The site on this Sulfolobaceae metallopeptidase poses a mixed chemical problem: its loops display aromatic and aliphatic side chains beside a lysine and free backbone groups, while a neighbouring helix carries both positive and negative charge. A binder has to cover the nonpolar surface and accommodate its polar surroundings. All structures and binding outcomes here are computed, and none has been measured.

Target sequence: MPSQGIIIDIVLNDIRRVVKDKLGKEVEGVKVMVVNYLPPTILAYVKANDNTIYVNYQQYMRAKNMGYEYEYLFVVILHEYLHLVGIADEREVRRIDLEIVQDKFKENSIAYRIALDLTDPRDIYLKESQKFGRPNTFM

Starting 93-residue minibinder: MSKLVELFIDFLVDVAIDKLKALGLGKDEKKYKKELEKIKKKKTALEAVIAFLKTTKKIIKDLEKKKGKGDYLIGLERLYNIAYDQAQVYASQ

Modelled complex:
């Protein structure tokens, strides 16, 4: 699997700047790895003592194929980056993610829609299936 | 056990430990981490996932007794459900 590309570097730099500007917090040495072992309901994760953000390959490719690569990566990587700067509460991370995305992309953006759709990680898969034909409905 | 399955098991264990670290549990964090790390030593996928289910459920119940029920457990509960679904897959193989 590819480890990290130019668009991911751009997204990381944008996130680092925005989070520093808004919260006064920053983490150095953050890496992104795109991995293929995650179930479809898990978009990304981080782990203790590790500044790597692990991103689900299959879900990332779906967003890229739908034309939302930058927006998807920004929302998902921002979520995990907020954990890395020390925000553990999932509800607080989601609120801040949505607030940053609203400020940067505005409420009528695809990024804002993606951030709203990620309001409960346990229900991400169910919400996607309930949006009719997404994900992976084949005839 | 295949490499992809090993990485998935590592994902479950490592994220569970991360969620516990965030809760400020003092000595209990080290105890729970030690219990979870033993899961990586299981020899089959089914054994590992069953051990993860049992260990995670025990930790959730222990925390509920000490700190009450609440949203702080959502991450662990989600991991339990992910592992439960995958246990059914491994059991059918």
């Amino acid at each position: 699997m590819p480890s990290q590309g130019i668009i991911i570097d751009i997204v990381l730099n944008d996130i680092r700047r925005v989070v520093k500007d808004k919260l006064g917090k920053e983490v150095e040495g953050v890496k992104v790895m795109v991995v293929n072992y995650l179930p479809p309901t898990i978009l990304a994760y981080v782990k203790a003592n590790d500044n790597t953000i692990y991103v689900n390959y299959q879900q990332y490719m779906r967003a890229k194929n739908m034309g939302y690569e930058y927006e998807y990566l920004f929302v998902v990587i921002l979520h995990e980056y907020l954990h890395l700067v020390g925000i553990a509460d999932e509800r607080e991370v989601r609120r801040i993610d949505l607030e940053i995305v609203q400020d940067k992309f505005k409420e009528n953006s695809i990024a804002y829609r993606i951030a709203l759709d990620l309001t409960d990680p346990r229900d991400i898969y169910l919400k996607e299936s309930q949006k009719f034909g997404r994900p992976n409905t084949f005839m | 056990m295949s490499k992809l399955v090993e990485l998935f098991i590592d994902f479950l264990v490592d994220v569970a430990i991360d969620k516990l670290k965030a809760l400020g549990l003092g000595k209990d964090e080290k105890k729970y981490k030690k219990e979870l790390e033993k899961i990586k030593k299981k020899k089959t996928a089914l054994e590992a996932v069953i051990a993860f289910l049992k260990t995670t459920k025990k930790i959730i119940k222990d925390l509920e007794k000490k700190k009450g029920k609440g949203d702080y457990l959502i991450g662990l509960e989600r991991l339990y459900n992910i592992a439960y679904d995958q246990a059914q897959v491994y059991a059918s193989q």

On binder helix 1, L7 rests against target Y37, F8 against P39, F11 against Y37, L38, I42 and Y45, and V15 against Y45. Binder D14 pairs with target K47, and D18 hydrogen-bonds to the target A48 backbone. From helix 4, I82 meets target I42 and D71 pairs with target R91. This design is the first baseline, and all mutations are in the binder.

K21->V, I74->L and R78->K together make predicted binding stronger. Position 78 exchanges a hydrogen bond to the target T41 backbone for one to T137 and lies against T137 and M139, despite the nearby positive charge of target R94. V21 loses the hydrogen bond to target N49 and only grazes A48, while position 74 has no steady contact either way. The new packing may outweigh the losses, but no mutation is isolated. All three enter the baseline.

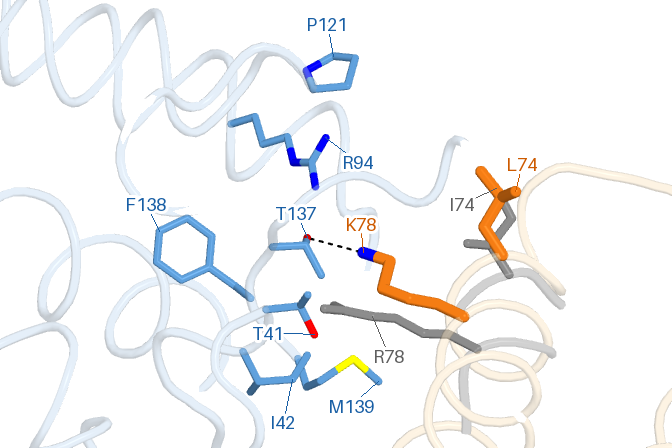
R78->K and I74->L, with old side chains in gray, new ones in orange, and target residues including T41, R94, T137 and M139 in blue. Throughout, dashed lines are the polar contacts of just the one model drawn; the text counts only contacts that most of the models share.

F8->W, D71->N and N81->Q are predicted to impair binding. The tryptophan still covers target P39, and position 81 still only brushes target R134, but N71 reduces the salt bridge with target R91 to a glancing contact. The pose also shifts, leaving the cause uncertain. The baseline stands.

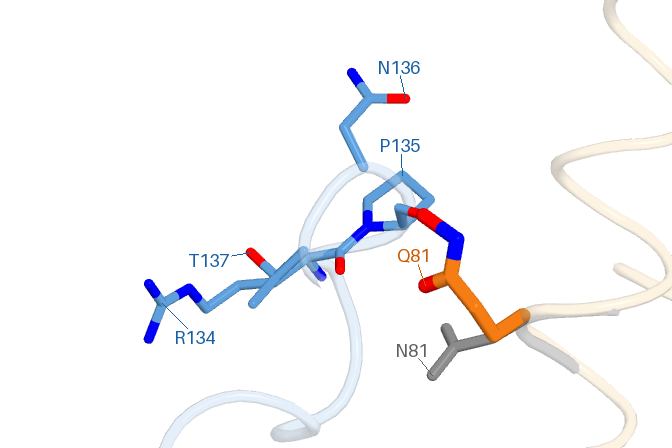
N81->Q near target R134 to T137, with the old binder laid onto the new pose.

With F11->Y and D14->T, the modelled binder ends up binding far worse, and the pair is dropped. No reliable complex emerges. In the baseline, F11 sits among target Y37, L38, I42, Y45 and M139, where a hydroxyl could be costly to bury, and threonine cannot reproduce the D14 salt bridge to target K47.

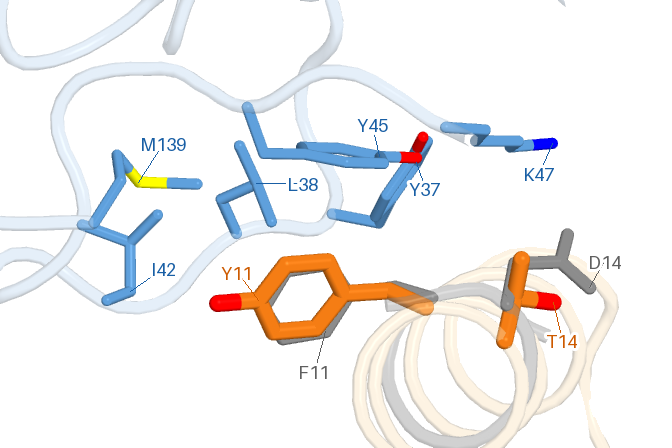
F11->Y and D14->T with target Y37, L38, I42, Y45 and K47.

The expectation is that D71->E and L79->E greatly weaken binding, so neither is kept. The binder's placement becomes uncertain. E71 retains the charge that pairs with target R91, though on a longer arm, whereas E79 puts a carboxylate where leucine lies against target M139, plausibly a poor match for that nonpolar side chain.

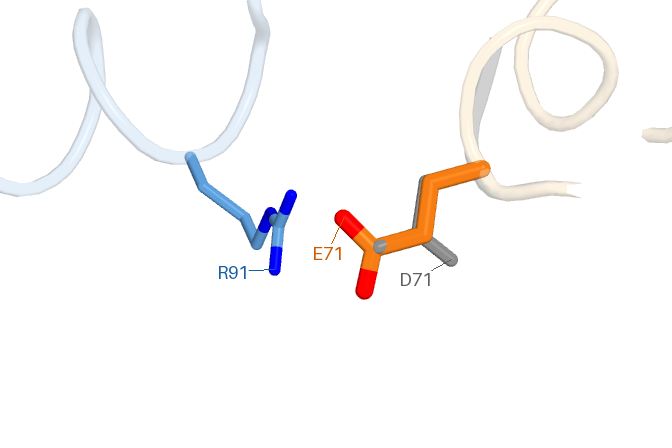
D71->E beside target R91, with the variant laid onto the earlier pose.

The variant carrying F11->L, V15->F and D85->E loses much of its predicted affinity and is set aside without a credible pose. Baseline F11 and V15 both touch target Y45 and M139, so shrinking one and enlarging the other may spoil a shared fit. D85 has no steady target partner to lose.

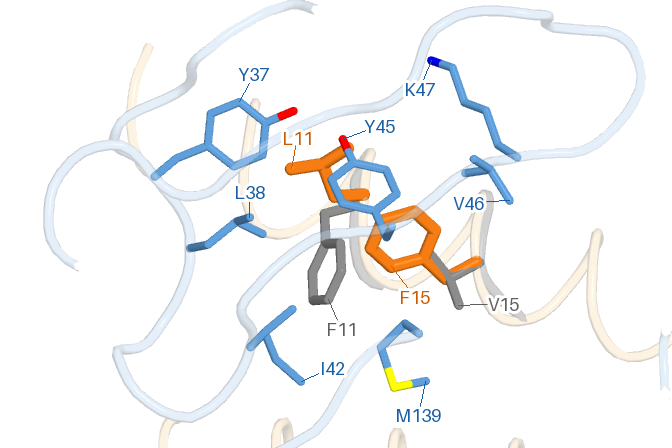
F11->L and V15->F on the earlier pose, near target Y37, I42, Y45 and M139.

L4->I, L7->D and F11->L make computed binding far weaker, with no dependable docking. All three original residues reach target Y37, although L4 only marginally. Aspartate offers that ring a charge in place of hydrocarbon, and leucine at 11 removes an aromatic surface; either could explain the loss. The baseline is unchanged.

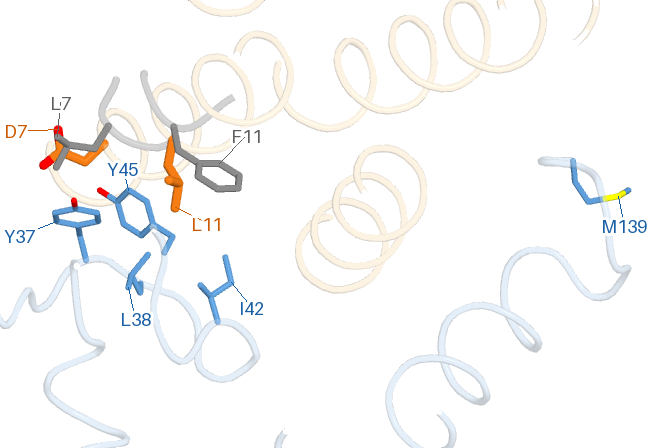
F11->L and L7->D with target Y37, L38, I42 and Y45.

L7->F, F8->R and D71->M probably impair binding severely, according to the prediction, and are discarded. With the complex unresolved, only the old contacts offer clues. The set crowds more bulk toward target Y37, replaces the ring on target P39 with a flexible cation, and removes the charge opposite target R91.

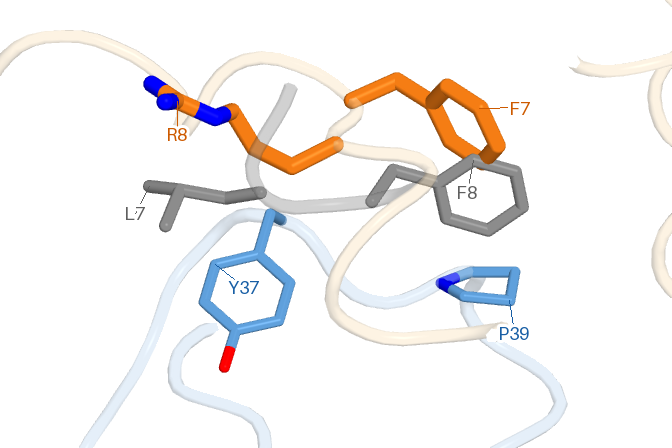
F8->R and L7->F on the earlier pose, beside target P39 and Y37.

As for L4->H, L7->I and Y84->H, the binder ends up binding far worse in the model and finds no convincing orientation. Of the original residues, only L7 packs firmly, against target Y37. Isoleucine branches nearer the backbone and may fit there less well, though the histidines could also contribute. None is retained.

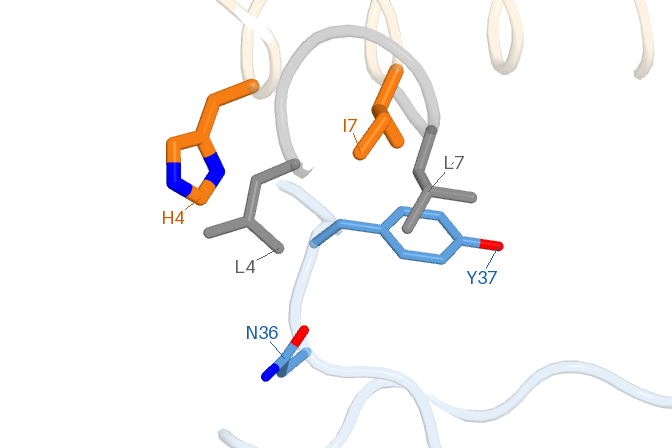
L7->I and L4->H near target N36 and Y37.

D71->Q, K78->S and I82->W are expected to weaken binding sharply, and the baseline stays. The new contacts cannot be assigned. Glutamine cannot form the salt bridge to target R91, serine is probably too short to match lysine's packing on target T137 and M139, and tryptophan may be too large for the space beside target I42.

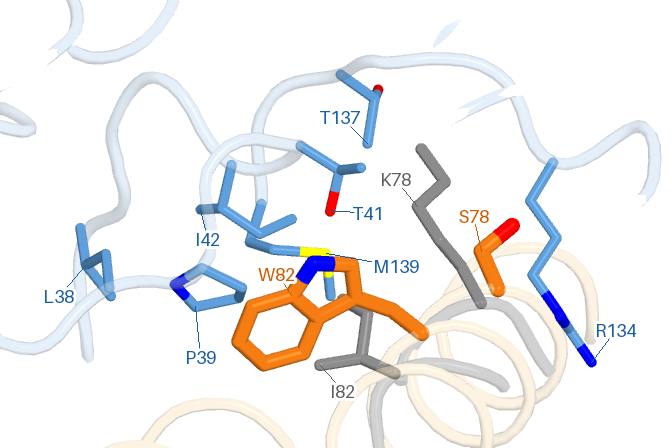
K78->S and I82->W on the earlier pose, with target residues including I42, T137 and M139.

The K19->F, D71->G variant loses predicted affinity and is not carried forward. K19 gives up its packing and backbone hydrogen bond with target M139, D71 gives up target R91, and neither replacement finds a steady partner. In the shifted pose, binder L4 settles against target N36 and Y37, and K78 against target F138, apparently without making up the difference.

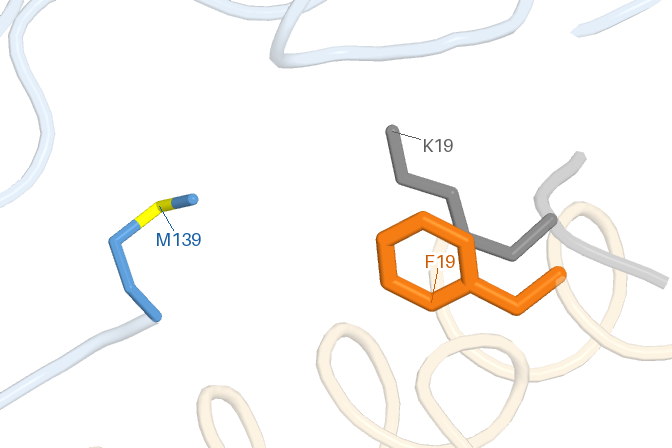
K19->F beside target M139.

N81->Y and I82->F make predicted binding much weaker, leaving no trustworthy pose, and both are rejected. Baseline N81 only skims target R134, while I82 packs against target I42. As with the earlier tryptophan, an aromatic ring may fit poorly at 82, although neither substitution is tested alone.

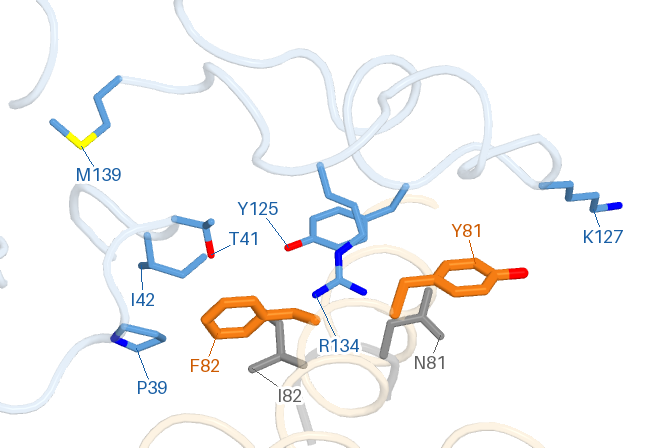
I82->F and N81->Y with target residues including P39, I42 and R134.

F11->Y, K19->I and I82->K are computed to impair binding heavily, and the baseline holds. The binder cannot be placed with confidence. Two residues that meet target I42 acquire polar groups, a hydroxyl at 11 and a charge at 82, which plausibly disfavors their burial. Isoleucine also lacks the amine through which K19 could bond to the target M139 backbone.

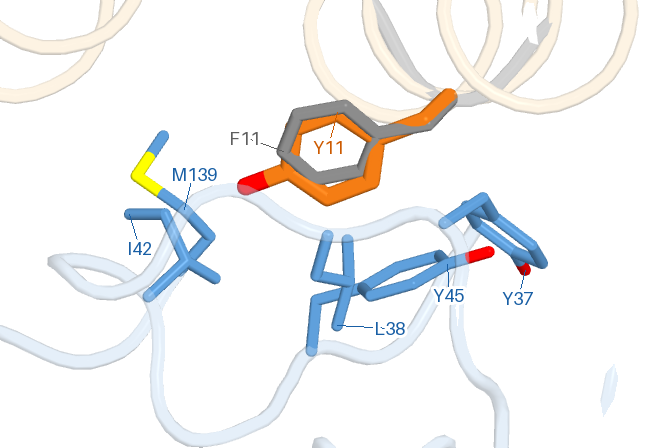
F11->Y on the earlier pose, among target Y37, L38, I42, Y45 and M139.

With L4->K, D10->E and D71->Y, the binder ends up with better predicted binding. K4 rests on target Y37, which leucine only grazed, and the longer E10 reaches target K47 to form a new salt bridge. Y71 packs against target R91 in place of the ion pair, so an acid is not required there. The pose shifts, bringing binder I82 onto target P39 and ending the packing of binder D18 on target K47. The gain cannot be apportioned, and all three join the baseline.

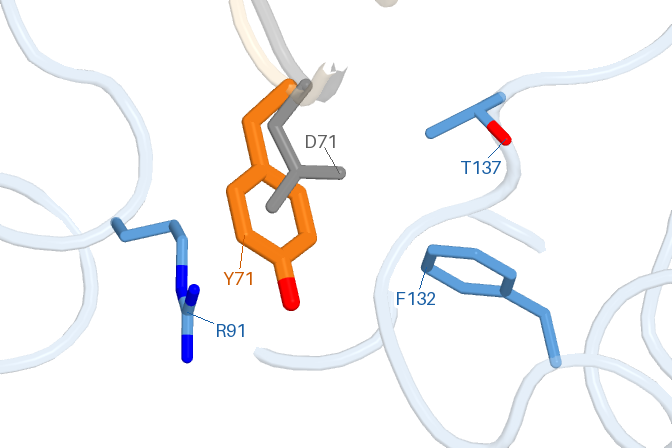
D71->Y near target R91, F132 and T137, with the old binder laid onto the new pose.

The prediction is that I50->K and D85->Q strengthen binding greatly, and both are adopted. Neither position 50, on helix 3, nor position 85, on helix 4, contacts the target steadily before or after. The pose shifts, but direct contacts do not explain the gain. An effect of the more positive net charge, or of altered helix packing, is conjecture.

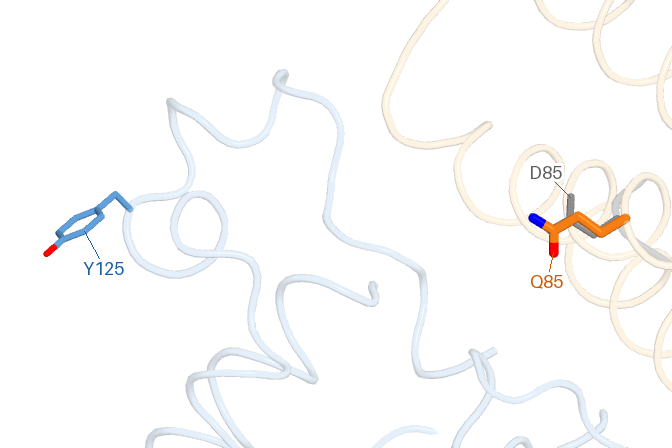
D85->Q with target Y125.

The V15->F, K19->Y variant suffers a large loss of predicted affinity, has no well-defined pose and is dropped. In this baseline, V15 lies against target Y45 and K19 scarcely reaches target E90. Both designs with phenylalanine at 15 fare badly, suggesting limited room there, though each carries other mutations.

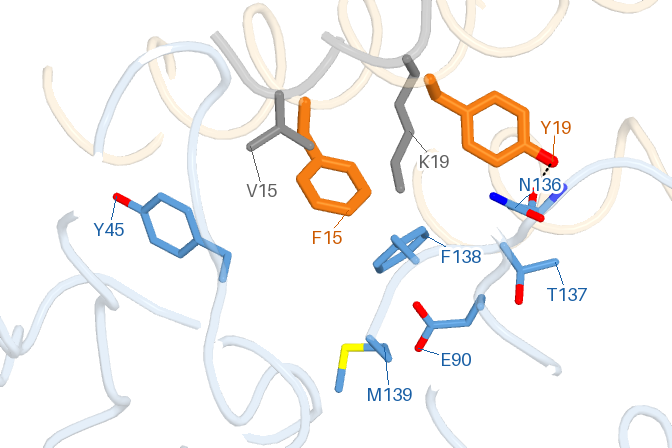
V15->F and K19->Y with target residues including Y45, E90 and M139.

K19->R and K78->Y make modelled binding far weaker, despite several new contacts. R19 forms a salt bridge with target E90 and packs and hydrogen-bonds with target H83. Y78, replacing a lysine that by now has no steady partner, hydrogen-bonds to target R94 and lies against N136 and F138. As the pose moves, binder D18, A22 and L74 gain packing on target K47, A88 and E90, respectively, but F11 leaves target Y37 and I82 leaves target P39. Those nonpolar contacts may be worth more than the additions. Neither mutation is kept.

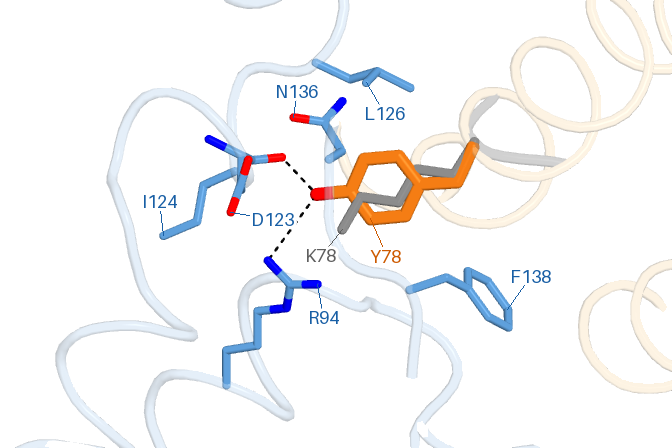
K78->Y near target R94, N136 and F138, with the old binder laid onto the new pose.

The best design therefore carries L4->K, D10->E, K21->V, I50->K, D71->Y, I74->L, R78->K and D85->Q. It is predicted to bind far better than the start, through a confidently modelled interface.

Final sequence: MSKKVELFIEFLVDVAIDKLVALGLGKDEKKYKKELEKIKKKKTALEAVKAFLKTTKKIIKDLEKKKGKGYYLLGLEKLYNIAYQQAQVYASQ

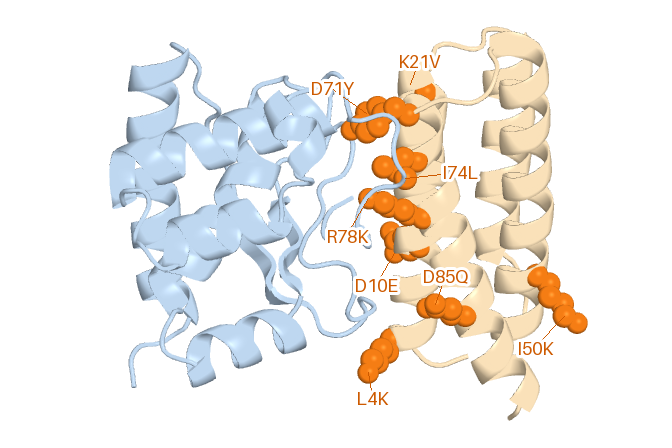
The final complex, with the target pale blue, the binder pale orange and side chains that differ from the start as orange spheres.

Against this target, the predictions favor a closely fitted nonpolar centre: binder F11 among target Y37, L38, I42 and Y45, leucine at 7 on Y37, phenylalanine at 8 on P39, a small valine at 15 on Y45, and isoleucine at 82 across P39 and I42. Around it, they favor acids at binder 10 and 14 for target K47, aspartate at 18 for the target A48 backbone, lysine at 4 along target N36 and Y37, and tyrosine at 71 against target R91. Binder K50 and Q85 are favored as a pair, for reasons the contacts leave open. Because mutations are always tested in combination, the cautions are inferences: avoid polar or charged groups in the nonpolar centre, a smaller residue at 11, aromatic bulk at 15 or 82, and peripheral contacts gained at the expense of packing on target Y37 and P39.